# Designing a minibinder for a bacterial cupin domain-containing protein

The target is a bacterial cupin domain-containing protein.

Target sequence: MISRKVVSGEREMLVQVYLKKGAMIPKHAHESEQMTYVLQGRVKFLVAGDEVLVSEGEVLVIPSGVEHQAEVLDDTFEIDFFSPARHDWLGAKLTRDDSNETATT

Starting minibinder: GEFLFSEEEVKELKKEAKKLAEERAKKTGKKYIAAVLLFEDEDKPIISLFEVEGNKLVLVTDKEELDKALLEAFKKNKGVKLFLVEV

Every structure and binding outcome here is a computer prediction, not a laboratory measurement.

## The third strand and its surroundings

In the first trial, with alanine in place of the binder's Val60, the binder is predicted to bind as before. Neither side chain makes steady contact with the target from this loop, so trimming it probably costs little. The starting design remains the running best.

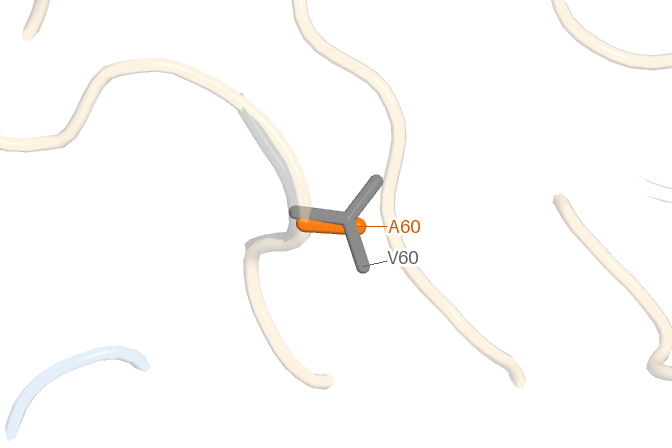
Alanine in place of Val60, with no target residue near enough to draw; close-ups show the old side chain in gray, the new one in orange and target residues in blue. Here and below, any dashes link polar atoms that lie close in one sampled model; the description keeps to bonds found in a majority of the models.

Trial 2 gives the binder glutamine in place of Asp67, methionine in place of Gly79, tyrosine in place of Val80 and valine in place of Leu82. The predicted verdict is greatly reduced binding. Asp67, on the second helix, had hydrogen-bonded to the target's Tyr37, while Val80 and Leu82, on the fourth strand, rested against the target's Leu14 and Phe81. The variant has no reliable bound arrangement, so the blame cannot be assigned.

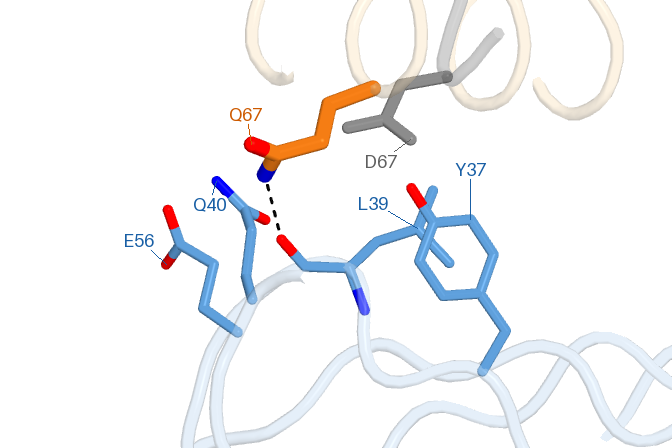
Glutamine in place of Asp67, with the target's Tyr37, Leu39, Gln40 and Glu56.

Consider trial 3: tryptophan in place of Leu57, histidine in place of Phe74 and valine in place of Leu84. The binder's predicted affinity is lowered. Tryptophan, on the third strand, adds contact with the target's Met35, which valine also touches. Histidine gains a hydrogen bond to the target's Gln16 but gives up phenylalanine's contacts with the target's Val7, Leu14 and Ile79. A polar ring may suit that greasy patch poorly, though the other mutations could contribute.

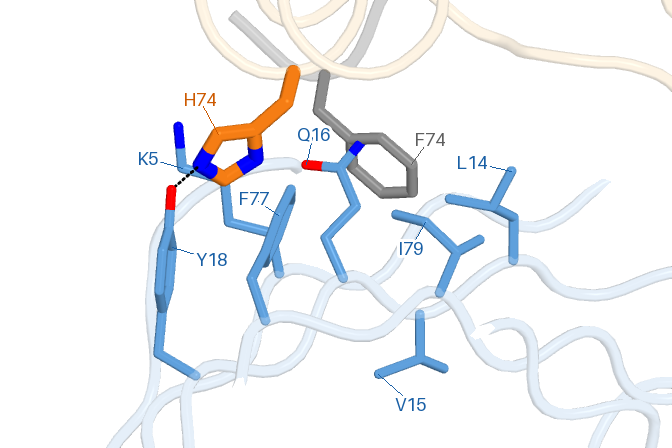
Histidine in place of Phe74, with target residues including Lys5, Leu14, Gln16 and Ile79.

## The second helix

With isoleucine in place of Leu71 in trial 4, the binder is predicted to bind more tightly. Both side chains sit against the target's Leu39 and Phe77, so the contacts do not explain the gain. Isoleucine branches closer to the backbone and may fit this hydrophobic spot more snugly. This design becomes the running best.

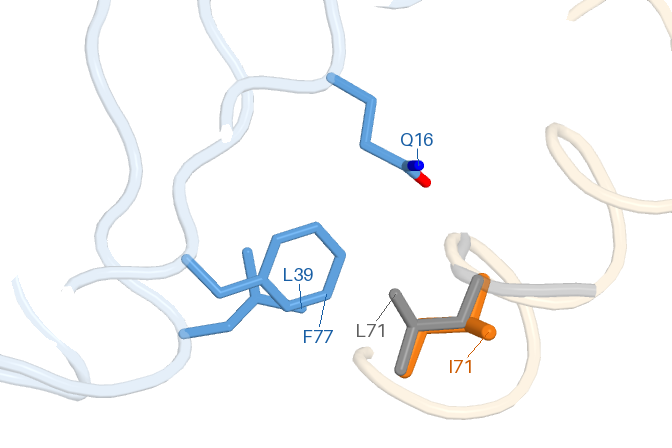
Isoleucine in place of Leu71, with the target's Gln16, Leu39 and Phe77.

For trial 5, with isoleucine in place of Leu57, valine in place of Ile71 and leucine in place of Phe74, the predicted verdict is much weaker binding. Each position loses something: binder residue 57 no longer reaches the target's Val61, residue 71 its Leu39, and residue 74 its Val15. The chemistry stays hydrophobic throughout, which suggests that shape and reach matter too.

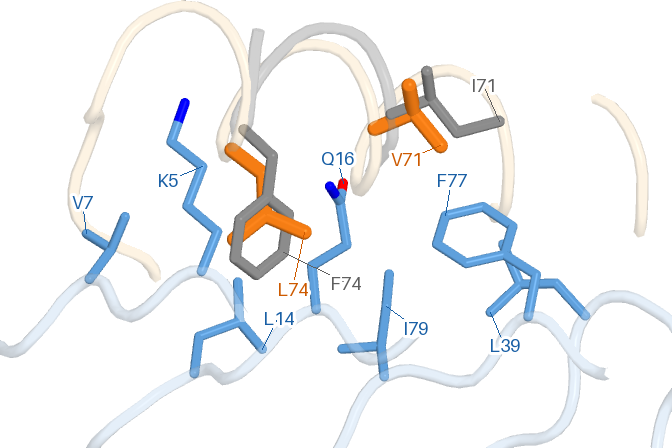
Leucine in place of Phe74 and valine in place of Ile71, with target residues including Val7, Leu14, Leu39 and Phe77.

## The fourth strand and its neighbors

Trial 6 puts arginine in place of the binder's Leu84, and predicted affinity is neither raised nor lowered. Arginine keeps leucine's contact with the target's Met35 and adds a salt bridge to the target's Glu33. The charges match, yet bring no clear benefit in this design, and the mutation is set aside.

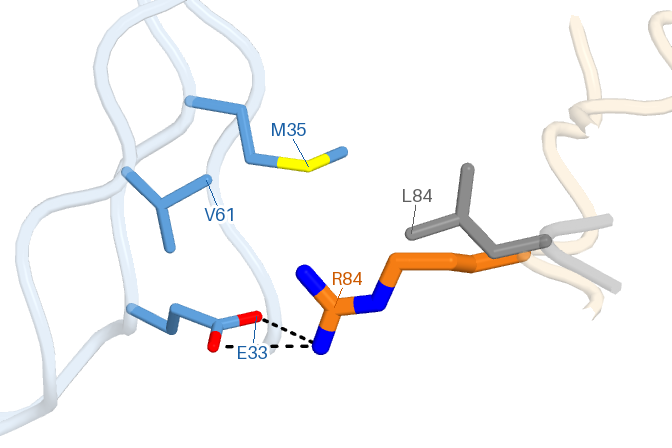
Arginine in place of Leu84, with the target's Glu33, Met35 and Val61.

After trial 7 introduces asparagine in place of Leu4, threonine in place of Val58 and asparagine in place of Lys81, the binder is expected to bind more tightly. Its residue 4 has no steady target contact, and residue 58 only grazes the surface. Asn81, however, hydrogen-bonds to the target's Glu10, where lysine had no lasting partner, and the binder's Val80 and Leu82 gain backbone hydrogen bonds to the same stretch. Better anchoring of the fourth strand is a plausible cause, though no mutation is tested alone. All three join the running best.

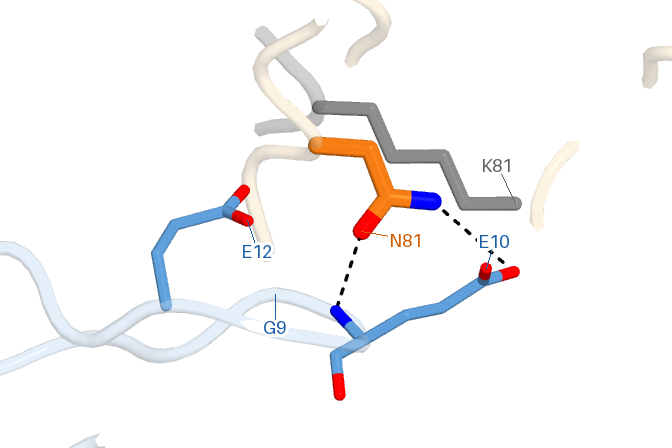
Asparagine in place of Lys81, with the target's Gly9, Glu10 and Glu12.

Trial 8 gives the binder glutamate in place of Leu57, leucine in place of Phe74 and phenylalanine in place of Leu82. The predicted verdict is sharply reduced binding. Glutamate keeps the backbone pairing with the target's Val59 but loses the side-chain packing against its Val59 and Val61, an unwelcoming surface for a charge. Leucine again covers less of the target than Phe74 does, and the binder's Val80 loses its new backbone bonds. These losses may add up.

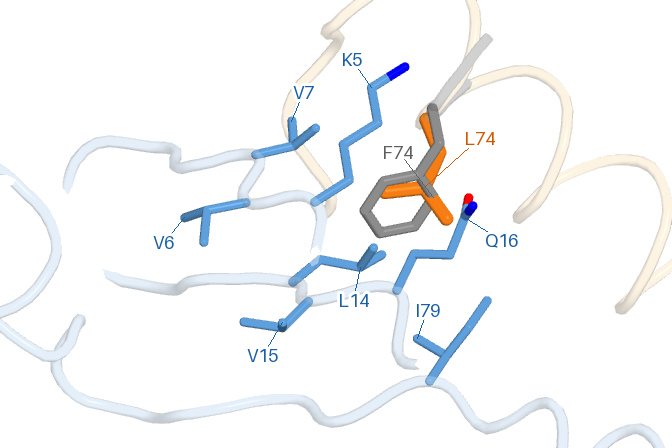
Leucine in place of Phe74, with target residues including Val7, Leu14, Val15 and Ile79.

Trial 9 returns to arginine in place of Leu84, and the binder's predicted affinity is raised. The salt bridge to the target's Glu33 forms again, now without the Met35 contact, while the binder's Asn81 and Leu82 pick up the target's Arg11. Since this mutation was neutral earlier, its value seems to depend on the changes from trial 7, perhaps through how the strand sits. Arg84 is carried forward.

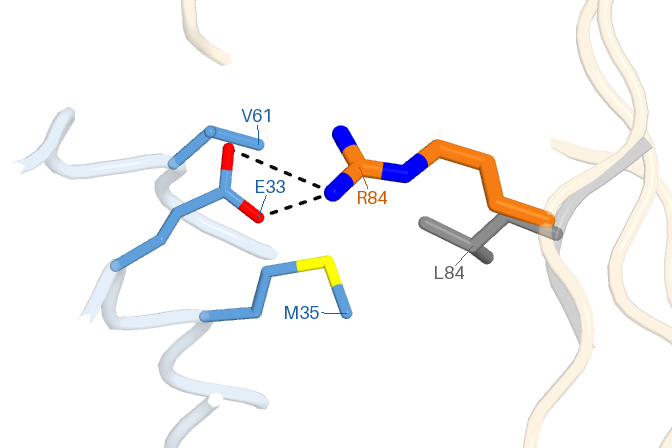
Arginine in place of Leu84, beside the target's Glu33, Met35 and Val61.

## The two helices

With isoleucine in place of Leu20 in trial 10, the binder is expected to bind as before. Neither residue engages the target from this spot on the first helix, and the running best stands.

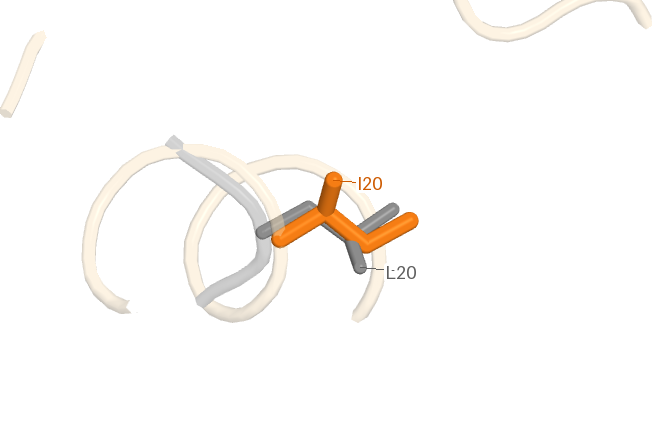
Isoleucine in place of Leu20, with no target residue close enough to draw.

The predicted verdict on trial 11, methionine in place of the binder's Phe74, is unchanged binding. Methionine loses the target's Val6, Val15 and Ile79 but keeps its Lys5, Val7, Leu14 and Gln16, and the binder's Asn77 gains a hydrogen bond to that lysine. An aromatic ring is apparently optional here if a long, flexible, nonpolar chain stands in. The running best keeps Phe74.

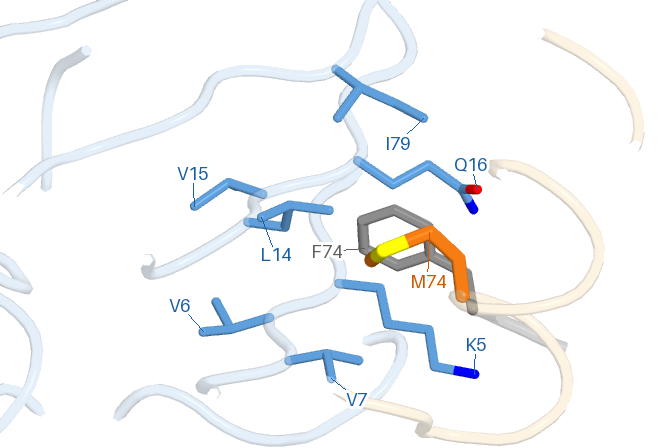
Methionine in place of Phe74, with target residues including Lys5, Val7, Leu14 and Gln16.

## The strands and the loop at Asn55

Consider trial 12: tyrosine in place of Leu57, glutamine in place of Leu82 and alanine in place of Phe83. The binder's predicted affinity falls steeply. Tyrosine retains leucine's contacts and adds the target's Met35. Glutamine also touches Met35 but loses the target's Phe81 and the backbone bonds to its Arg11 and Glu12, while alanine abandons Phe83's contact with that arginine. A loosened fourth strand could explain the drop, although the bulky tyrosine cannot be cleared.

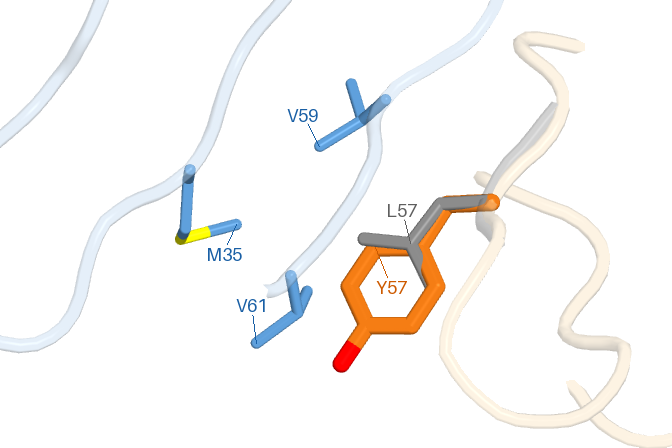
Tyrosine in place of Leu57, with the target's Met35, Val59 and Val61.

After trial 13 puts lysine in place of Asn55, lysine in place of Asn81 and leucine in place of Arg84, the binder is predicted to bind far more loosely. Its Lys55 finds a salt bridge with the target's Asp50, but the other two mutations undo earlier changes, removing the bonds to the target's Glu10 and Glu33. The new charge pair apparently cannot compensate, and may carry a cost of its own.

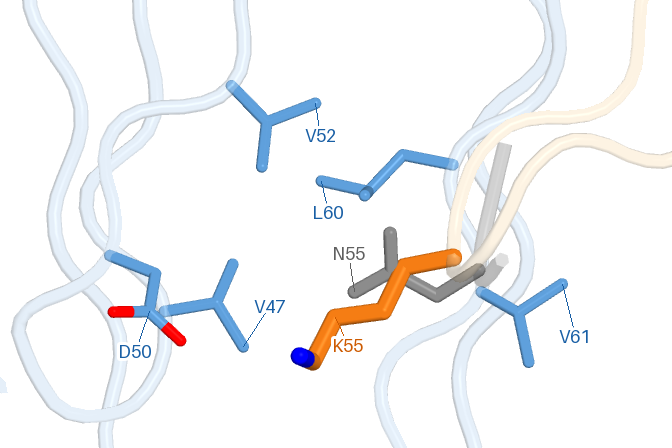
Lysine in place of Asn55, with target residues including Val47, Asp50 and Val61.

## Along the second helix

Trial 14 gives the binder tyrosine in place of Lys56, isoleucine in place of Leu59, phenylalanine in place of Lys63 and serine in place of Phe74. The predicted verdict is greatly reduced binding, and no dependable complex emerges. Lys56 had formed a salt bridge with the target's Glu58, and Lys63 a hydrogen bond to the backbone of its Leu39. Losing both charges while shrinking a large hydrophobic anchor to serine offers several possible causes.

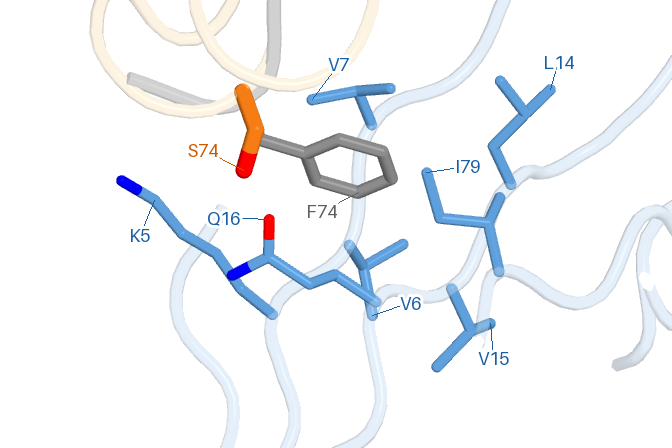
Serine in place of Phe74, with the variant laid onto the earlier design's pose near the target's Val7, Leu14, Gln16 and Ile79.

Trial 15 brings tyrosine in place of Lys63, tyrosine in place of Asp67, tryptophan in place of Ala73 and leucine in place of Val80. The binder's predicted affinity is much lower, and its placement on the target is uncertain. Large rings may crowd the helix where the binder's Lys63 and Asp67 had hydrogen-bonded to the target's Leu39 and Tyr37, but that remains a guess.

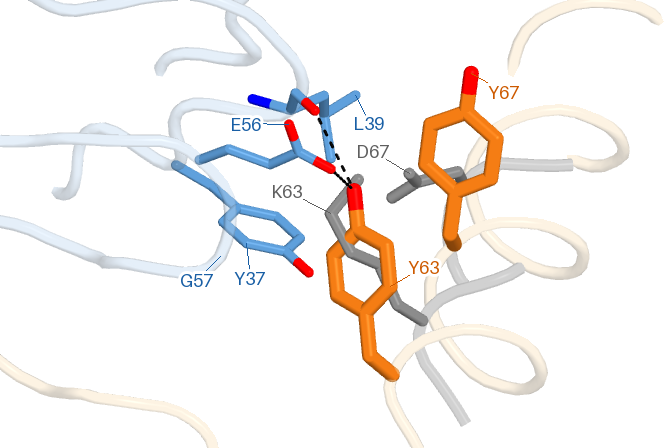
Tyrosines in place of Lys63 and Asp67, with the target's Tyr37, Leu39, Glu56 and Gly57.

With arginine in place of Lys68 in trial 16, the binder is predicted to bind as before. The positive charge is preserved, and neither side chain holds on to the target. The running best is unchanged.

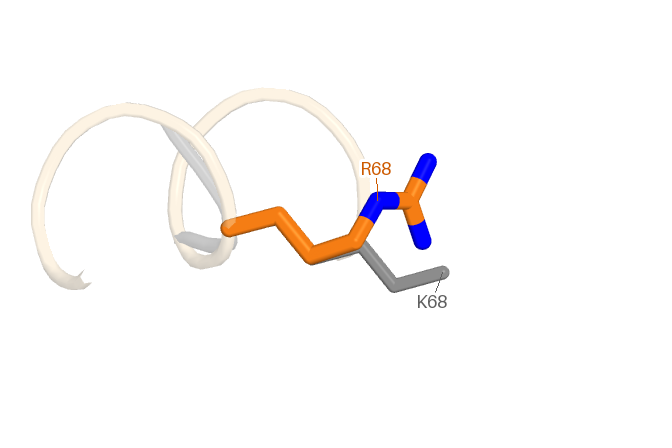
Arginine in place of Lys68, with no target residue within drawing range.

In trial 17, the binder has tryptophan in place of Lys63, glutamine in place of Phe74 and tryptophan in place of Lys75. The predicted verdict is far weaker binding, without a trustworthy docked structure. Lys75 had only brushed the target's Lys5, so the likelier culprits are the loss of Lys63's hydrogen-bonding side chain and the polar residue at Phe74's hydrophobic patch. Their effects cannot be separated.

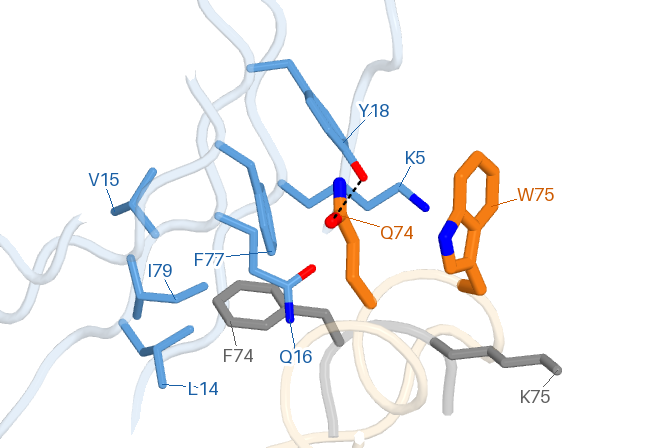
Glutamine in place of Phe74 and tryptophan in place of Lys75, with target residues including Lys5, Leu14, Gln16 and Ile79.

Consider trial 18: glutamate in place of Ile33, methionine in place of Phe74, arginine in place of Lys78 and alanine in place of Gly79. The binder's predicted affinity is raised. Its residue 33, on the first strand, has no steady target contact, and loop residues 78 and 79 only skim the surface. Met74 behaves as in trial 11, while the binder's Arg84 gains the target's Met35 and its Asn81 loses the hydrogen bonds to the target's Glu10. Methionine alone was neutral, so the gain presumably involves its companions, though the contacts do not show how. All four enter the running best.

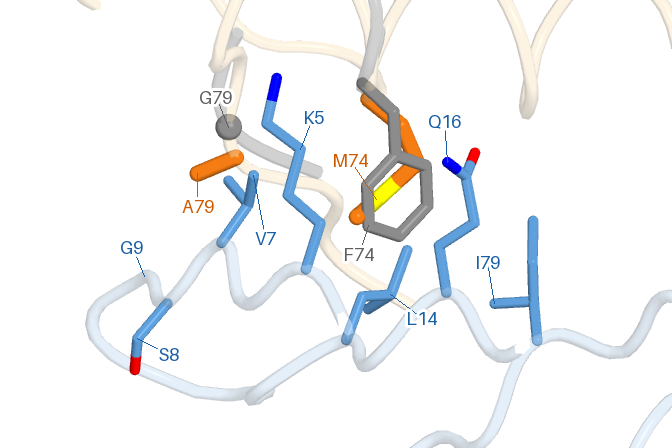
Methionine in place of Phe74 and alanine in place of Gly79, with target residues including Lys5, Val7, Gly9 and Leu14.

After arginine goes in place of Lys63 in trial 19, the binder is expected to bind as before. Arginine preserves the hydrogen bond to the backbone of the target's Leu39 and adds a salt bridge to its Glu56. The extra pairing may be offset by the cost of shedding water from both charges. Lys63 stays.

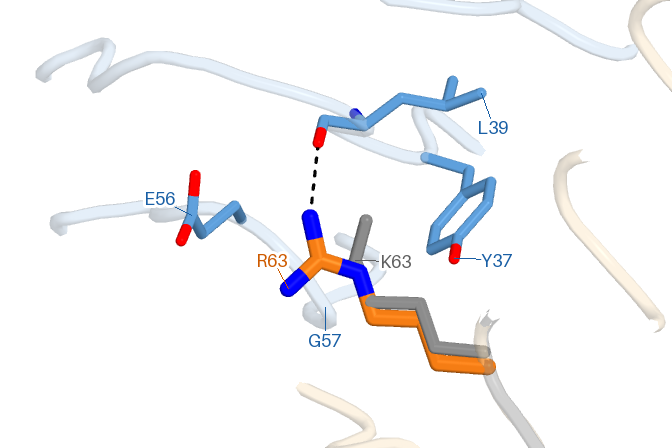
Arginine in place of Lys63, with the target's Tyr37, Leu39, Glu56 and Gly57.

## The whole interface

The best design overall comes from trial 18. It has a confidently modelled interface and is predicted to bind far better than the starting design.

Final sequence: GEFNFSEEEVKELKKEAKKLAEERAKKTGKKYEAAVLLFEDEDKPIISLFEVEGNKLTLVTDKEELDKALIEAMKKNRAVNLFRVEV

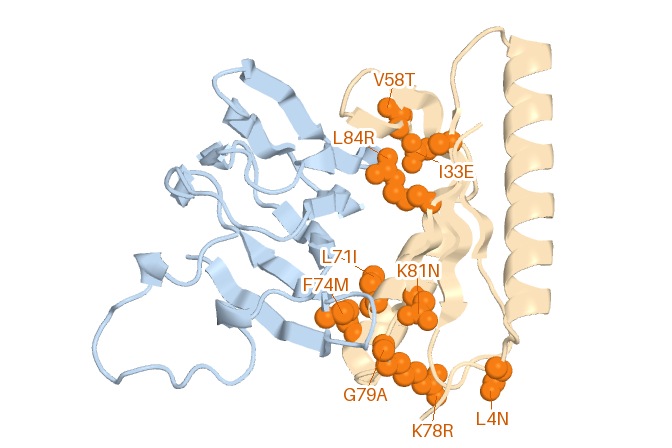
The final complex, with the target in pale blue, the binder in pale orange and side chains that differ from the start as orange spheres.

The predictions favor a binder whose third strand pairs with the target's backbone around Gly57 to Val61. Binder Leu57 covers the target's Val59 and Val61, and binder Lys56 meets the target's Glu58. On the second helix, they favor lysine or arginine at 63, Asp67 beside the target's Tyr37, and isoleucine at 71 against the target's Leu39 and Phe77. Binder Leu66 and Leu70, never varied, add hydrophobic packing. Position 74 does best with phenylalanine or methionine over the target's Val7 and Leu14.

On the fourth strand, the favored combination is Val80 against the target's Leu14, Leu82 against its Phe81, Asn81 and Phe83 beside its Arg11, and Arg84 paired with its Glu33.

The predictions argue against replacing binder Leu57 or Leu82, putting aromatic rings at 63, or using leucine or polar residues at 74, although all these warnings come from combined mutations. An added salt bridge does not guarantee tighter predicted binding, and single conservative changes away from the interface make little difference.